Scientist: The starting design is a 73-residue minibinder against an HTH tetR-type domain-containing protein from Lactobacillaceae.

The target sequence is: MRYGTQENIRVKKQIVNGLFSLLKKKAFTDISVSDLIKESGVSRSSYYRNFYNKEEIIDFYFDNIRDSEEITTISSNDLVSFLDQPHLITEAFTSLYQEKDNLILLLENRLGDYIYGLFNERVMNIAGDMPAQSIDRYKLYFYSGAAYSFLVNWLKDGCIESPEQMGKQFIMYLKNGIQ

The binder starts as: SLTFLEKFFILSLLILEGAMEEFEKFYKKFLEEEGGSFEDFLDYFWDKYKRWKRRARRRGEGFPSFKDFFADL

A model of the two together, with the target as the first chain:
């Protein structure tokens, strides 16, 4: 019997919420499946239908960070200003800002290396079937590492700069390099 | 559809490659011919780019940049 993708997404979101609730109380390494089931209010069978291990919950969380409302309502006129005002990149920082408490919890739980691996995996998906042994793959790793460091240190310092400031600075480095 | 990180990296790489002008022109053409939201456009763009990339790889070409994609349109 086939069940709906919408039901799976709802269950996954319940489990994500349970994970972050537990991270306020105990280390990620100490969180069991039984803990997640209890906190999330899902059955054990529903849990294993959706995730093989608890690290996959982090993958789903990152893949499903909501776009800001500005991105979803951008008109053609707003895009005309795109080169002068980096609205699209700035809105990505706004989305991360809205998630800052959860993102900081992950970093405090020593999940920085896992998140960096996720960044590398997602950027390499853009490259697709890059030739084996091509040194060109290192430009993507170079970018991914710089982007990771830029984002993570902003979060660790408590997001002192606004998303707009961060987006403008990020684009300046992309366009002009580090001066 | 594209994930948050994929959207972020696509936009960042377009800027890094200096391809934002071509991207904007492609979006304007999408609005004229297809219509839809910006998210609809991103899905349209990504599908077109992936199909083009597979063809480019079969020809033994190097790393397929966004700039090369726009030049082939």
């Amino acid at each position: 019997m086939r069940y709906g993708t919408q039901e799976n997404i709802r269950v996954k979101k319940q489990i994500v919420n349970g994970l972050f609730s537990l991270l306020k109380k105990k280390a990620f390494t100490d969180i069991s499946v039984s803990d997640l089931i209890k906190e999330s209010g899902v059955s054990r069978s529903s849990y294993y239908r959706n995730f093989y291990n608890k690290e996959e919950i982090i993958d789903f969380y990152f893949d499903n960070i909501r776009d800001s409302e500005e991105i979803t309502t951008i008109s053609s006129n707003d895009l005309v200003s795109f080169l002068d005002q980096p609205h699209l990149i700035t809105e990505a920082f706004t989305s991360l800002y809205q998630e800052k408490d959860n993102l900081i919890l992950l970093l405090e739980n020593r999940l920085g290396d896992y998140i960096y691996g996720l960044f590398n995996e997602r950027v390499m998906n853009i490259a697709g079937d890059m030739p084996a042994q091509s040194i060109d793959r290192y430009k993507l790793y170079f970018y991914s590492g710089a982007a990771y460091s830029f984002l993570v240190n902003w979060l660790k310092d408590g997001c002192i700069e606004s998303p707009e400031q961060m987006g403008k600075q990020f684009i300046m480095y992309l366009k002009n390099g580090i001066q | 559809s594209l994930t948050f990180l994929e959207k972020f990296f696509i936009l960042s790489l377009l800027i890094l490659e200096g391809a934002m002008e071509e991207f904007e022109k492609f979006y304007k053409k999408f609005l004229e011919e297809e219509g839809g939201s910006f998210e609809d456009f991103l899905d349209y763009f990504w599908d077109k780019y992936k199909r083009w990339k597979r063809r480019a790889r079969r020809r033994g070409e190097g790393f397929p940049s966004f700039k090369d994609f726009f030049a082939d349109l």

How does it sit?

Colleague: Its first helix makes most of the interface. Binder F4, F8 and F9 lie against a largely hydrophobic surface that includes target I89, A92, F119 and Y143, while binder K7 forms a salt bridge with target D67. The other helices and a late loop add contacts around it. All structures and outcomes here are computed predictions, with no binding measurements behind them.

Scientist: What happens with L to I at position 5 and E to K at position 6, in the first helix?

Colleague: The variant is predicted to bind worse. Branched I5 keeps target F62 and R122 but loses L118 and F119. Position 6 only grazes the target either way, though lysine brings positive charge near target R122. Either replacement could be responsible.

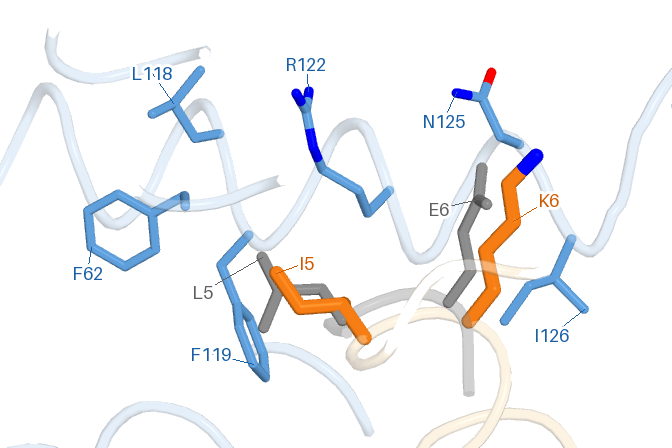
Replacements L to I at 5 and E to K at 6 near target F62, F119 and R122, with old side chains gray, new ones orange and target residues blue. Dashes in these pictures mark polar contacts in a single prediction; the text follows the consensus of the predictions, so the two can differ.

Scientist: And L to R at position 13, with E to Q at 24 and K to R at 28 in the second helix?

Colleague: That scores below the incumbent, still the starting design. Q24 gains hydrogen bonds to target L83 and D84, and R28 reaches target V80. R13 trades contact with target L140 for a hydrogen bond to the I126 backbone, which binder K53 stops bonding to. Charge in a hydrophobic spot may be the cost, but it isn't isolated.

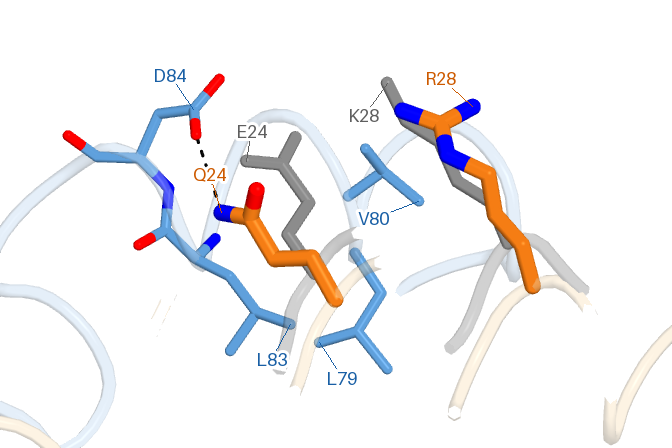
E to Q at 24 and K to R at 28, beside target V80, L83 and D84.

Scientist: What about F to V at position 4 alone?

Colleague: It is predicted to be neutral. Valine keeps target A92 and S95, gives up I65 and L96, and touches D67. A smaller hydrophobic side chain apparently suffices here.

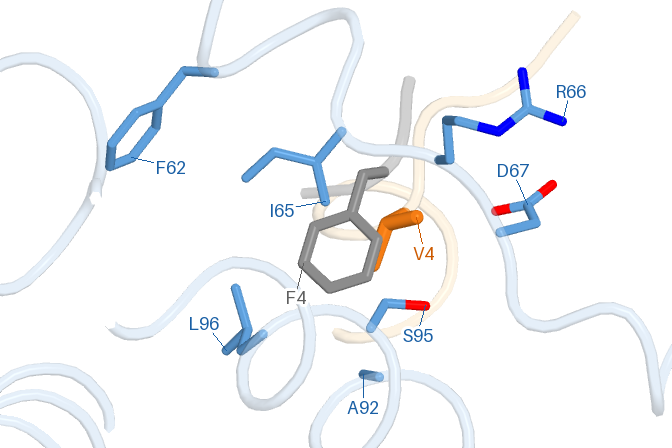
F to V at 4, among target I65, D67, A92, S95 and L96.

Scientist: Further along that helix, S to G at position 12 and I to V at 15?

Colleague: The variant scores level with the incumbent. Glycine loses the serine's hydrogen bond to target Y143, but the backbone of binder F9 picks one up, perhaps compensating. V15 lets go of target I89 while retaining L174 and K175.

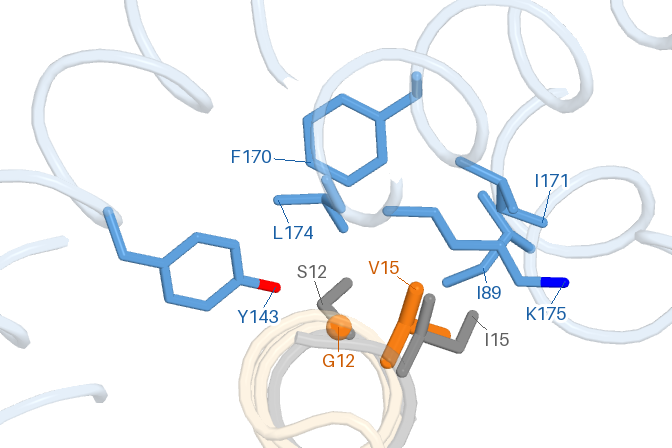
S to G at 12 and I to V at 15, near target I89, Y143, L174 and K175.

Scientist: How does L to N at position 31, in the second helix, fare?

Colleague: Predicted binding is essentially unchanged. Leucine rests against target S76, whereas asparagine finds no lasting partner, so that contact seems dispensable.

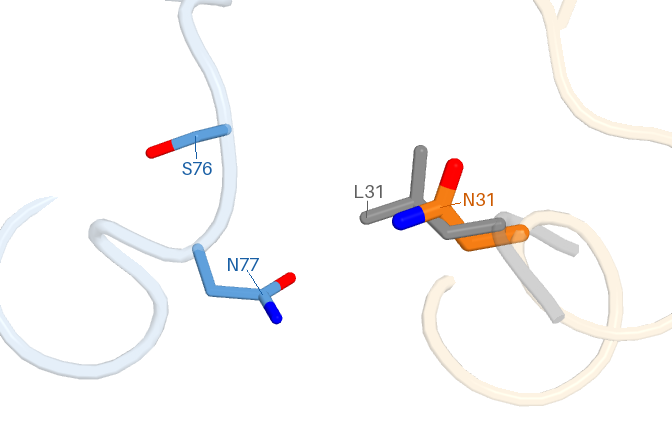
L to N at 31, near target S76 and N77.

Scientist: Now L to E at position 11, with W to H at 46 in the third helix?

Colleague: This variant is predicted to bind better and becomes the incumbent. L11 simply leans on target L88. E11 contacts both L88 and I89 and hydrogen bonds to their backbone, whose amide groups can suit a carboxylate. H46 touches target I126, as tryptophan does. The new bonds are a plausible cause, though the replacements come together.

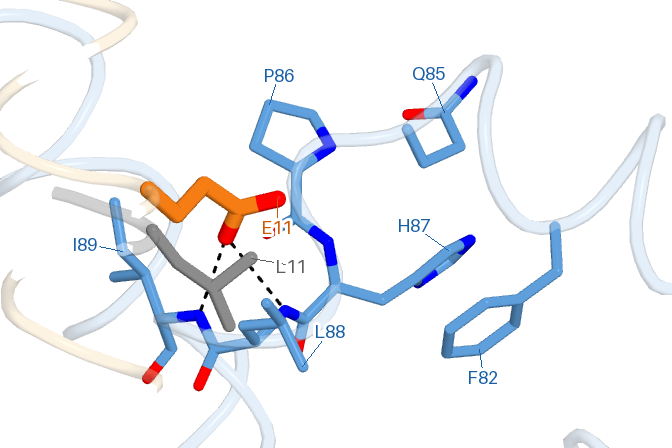
L to E at 11, beside target H87, L88 and I89.

Scientist: What does E to T at position 6 do on that background?

Colleague: It is predicted to be strongly deleterious. Both side chains touch target I126, but binder F9 and S12 lose their hold on target Y143, including the serine's hydrogen bond. The local contacts don't explain so large a drop. Losing negative charge near target R122 may matter, as may threonine's poorer fit to a helix.

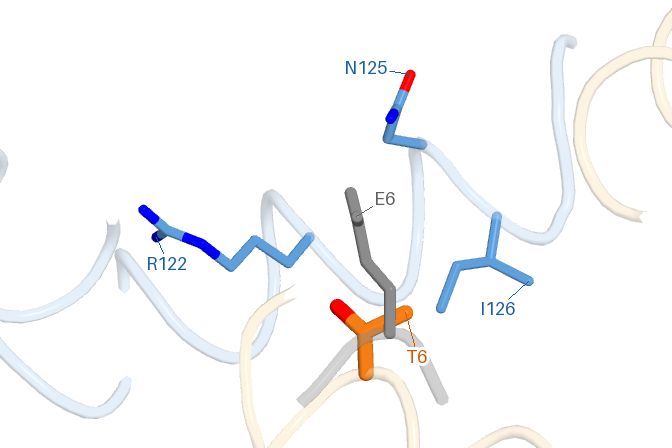
E to T at 6, near target R122, N125 and I126.

Scientist: Suppose the first helix takes F to Q at position 4, F to H at 8 and F to I at 9?

Colleague: That is a far poorer predicted binder. The pose moves, and Q4 leaves target I65, A92, S95 and L96 for E69. H8 hydrogen bonds to the target I89 backbone but loses F170, while I9 retains only target V123 and I126. Polar side chains on this hydrophobic face are a likely problem, though this variant alone cannot assign blame.

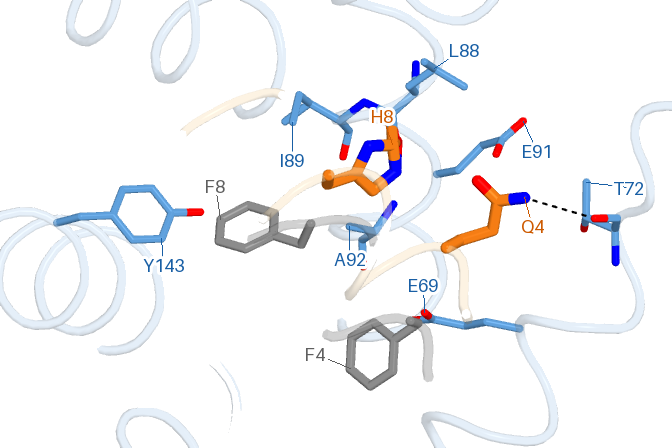
F to Q at 4 and F to H at 8, with target E69, L88, I89 and A92.

Scientist: And F to I at position 9 by itself?

Colleague: It is predicted to be beneficial, so I9 joins the incumbent. Isoleucine gives up target Y143 but keeps F119, R122, V123 and I126. Binder F8 now also reaches target F93 and F119, suggesting that less bulk lets the helix settle better. This points to the polar replacements at 4 and 8 as the previous variant's trouble.

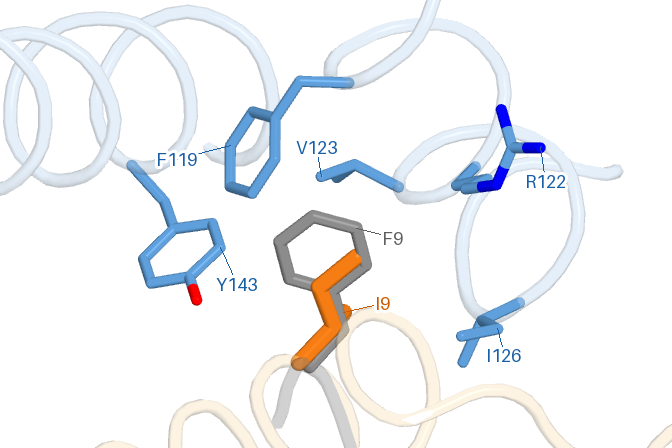
F to I at 9, among target F119, R122, V123, I126 and Y143.

Scientist: What about M to P at position 20, in the second helix?

Colleague: The variant is predicted to bind more weakly. Methionine lies against target F82, while proline only brushes F82 and L83. Proline also lacks a backbone hydrogen bond donor and may strain the helix. New contacts from binder E24 to target S81 don't make up the difference.

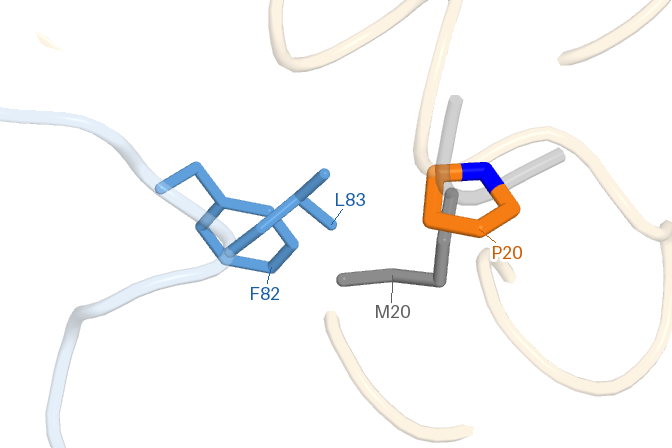
M to P at 20, beside target F82 and L83.

Scientist: Take E to D at position 6, F to L at 8 and L to W at 13. What follows?

Colleague: The variant is predicted to bind more tightly, and all three replacements carry forward. D6 keeps target I126 and adds a salt bridge with R122. L8 has fewer partners than phenylalanine but retains target I89, A92 and F170. Where the incumbent's L13 touches only target Y143, the broad ring of W13 also covers A127, K139 and L140. The salt bridge and added coverage both look helpful, but neither is isolated.

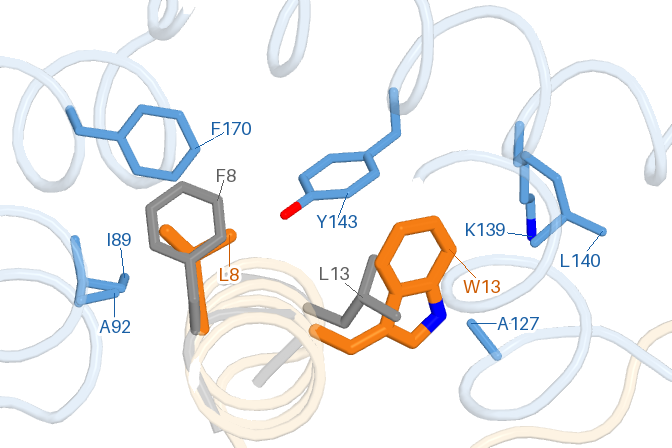
F to L at 8 and L to W at 13, with target I89, A92, L140, Y143 and F170.

Scientist: Next, Y to F at position 27, K to S at 28, and F to L at 63 in the late loop?

Colleague: Together they are predicted to be neutral. F27 meets target F82 as tyrosine does, so the hydroxyl seems unnecessary. Position 28 hardly reaches the target either way. L63 keeps target M130 and D136 but loses L140.

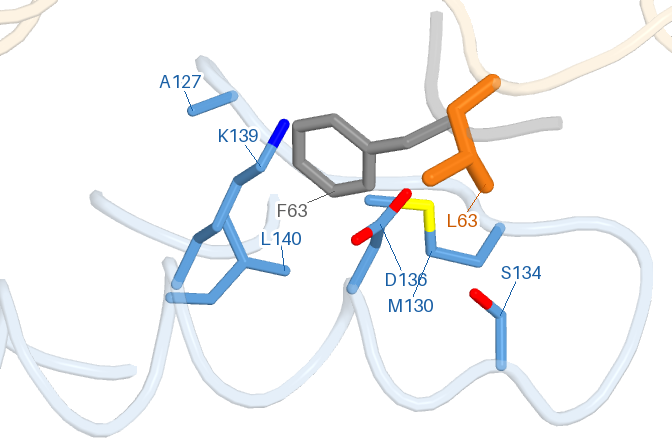
F to L at 63, near target M130, D136 and L140.

Scientist: And T to N at position 3, just before the first helix, with F to S at 38 in the third?

Colleague: That scores about the same as the incumbent. N3 turns a simple contact with target R122 into a hydrogen bond and adds another to the F62 backbone. S38 loses the ring's contacts with target F82, Q85 and L88. These effects may cancel, or both may be small.

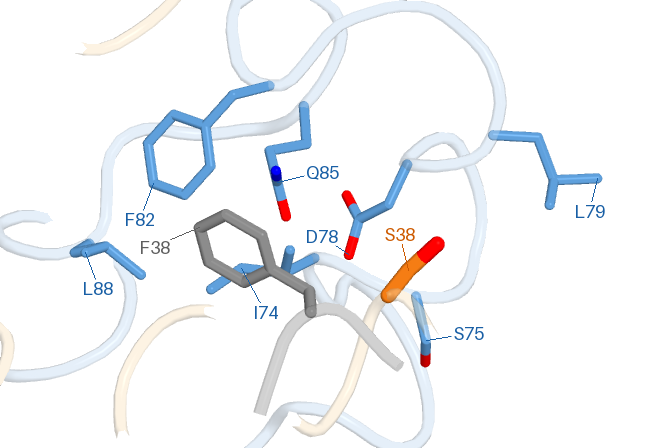
F to S at 38, near target L79, F82, Q85 and L88.

Scientist: How about W to F at position 13 and R to Y at 57, in the third helix?

Colleague: Predicted binding holds steady. F13 loses target K139 but still covers A127, L140 and Y143, so a smaller aromatic ring appears adequate. Position 57 only skims a target loop, at D129 before and M130 after.

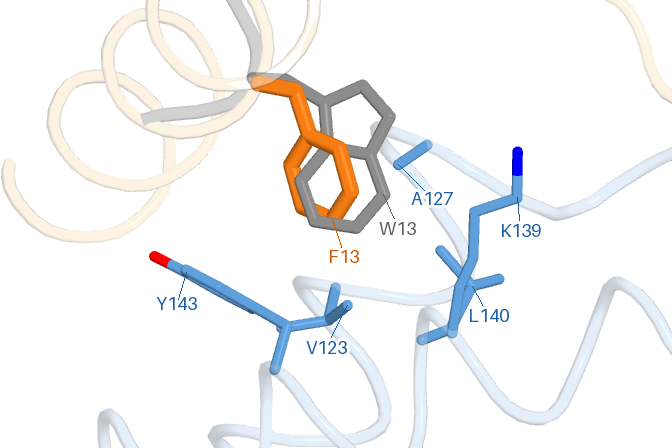
W to F at 13, among target A127, K139, L140 and Y143.

Scientist: What comes of E to Y at position 11, W to Q at 13 and F to A at 63?

Colleague: It is a poorer predicted binder. Y11 still touches target L88 and I89 but loses the hydrogen bonds to their backbone and to H87. Q13 retains only target A127, and A63 is too short to hold target M130, D136 and L140. Any of these losses could contribute.

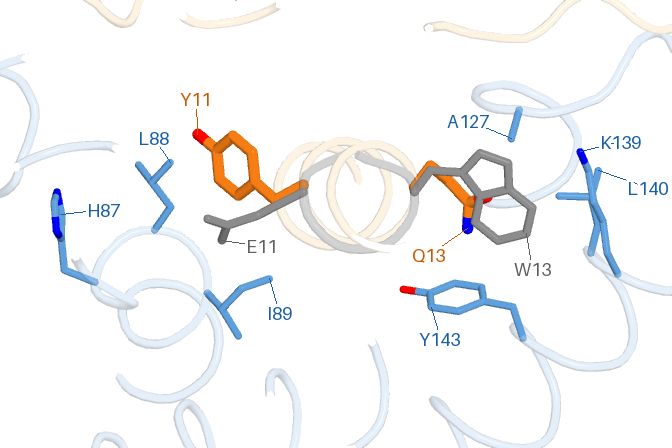
E to Y at 11 and W to Q at 13, with target H87, L88, I89, A127 and Y143.

Scientist: And D to W at position 6, I to V at 10 and K to Y at 53?

Colleague: The variant scores far below the incumbent. It has no reliable placement on the target, so its contacts are unknown. In the incumbent, D6 pairs with target R122, I10 touches target I126, and K53, in the third helix, hydrogen bonds to the backbone of target N125, I126 and G128. Large aromatics cannot reproduce those charged interactions, which may explain the result.

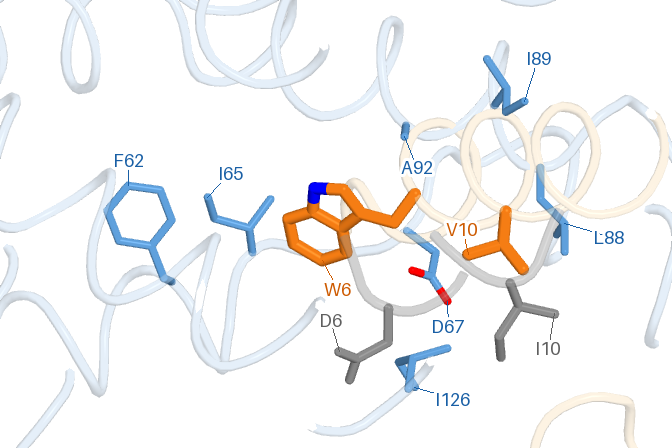
D to W at 6 and I to V at 10, laid onto the earlier design's pose, with target I126, L88 and I89 among the residues drawn.

Scientist: Which design comes out best overall?

Colleague: The one carrying D6, L8, I9, E11, W13 and H46. It is predicted to bind far better than the start, with a confidently modelled interface.

Its sequence is: SLTFLDKLIIESWLILEGAMEEFEKFYKKFLEEEGGSFEDFLDYFHDKYKRWKRRARRRGEGFPSFKDFFADL

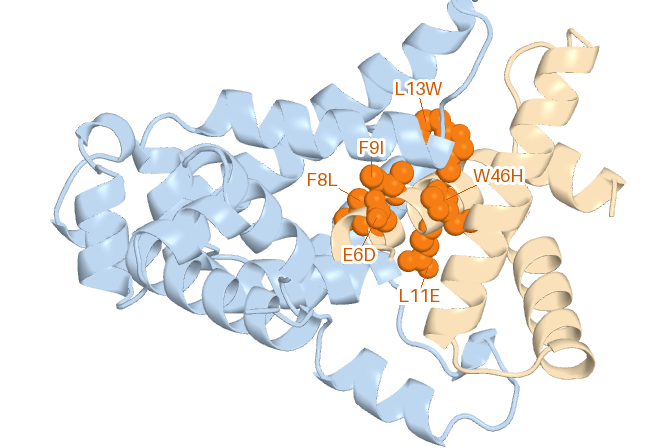
The final complex, with the target pale blue, the binder pale orange and side chains that differ from the start as orange spheres.

Scientist: So what does this target want from a binder?

Colleague: The predictions favor a first helix with a hydrophobic face: phenylalanine or valine at 4 against target A92, leucine or phenylalanine at 8 against target I89 and F170, and isoleucine at 9 against target F119 and V123. An aromatic ring at 13 suits target L140 and Y143.

Around that face, they favor an acidic residue at 6 near target R122 and glutamate at 11 bonding to the target L88 and I89 backbone. Binder K53 also supplies backbone hydrogen bonds, though its value is never isolated. Positions 27, 28, 31 and 57 appear tolerant.

The clearest things to avoid are threonine at 6 and proline at 20. On the weaker evidence of combined replacements, the predictions also disfavor lysine or tryptophan at 6, tyrosine at 11, and polar side chains at 4, 8 and 13.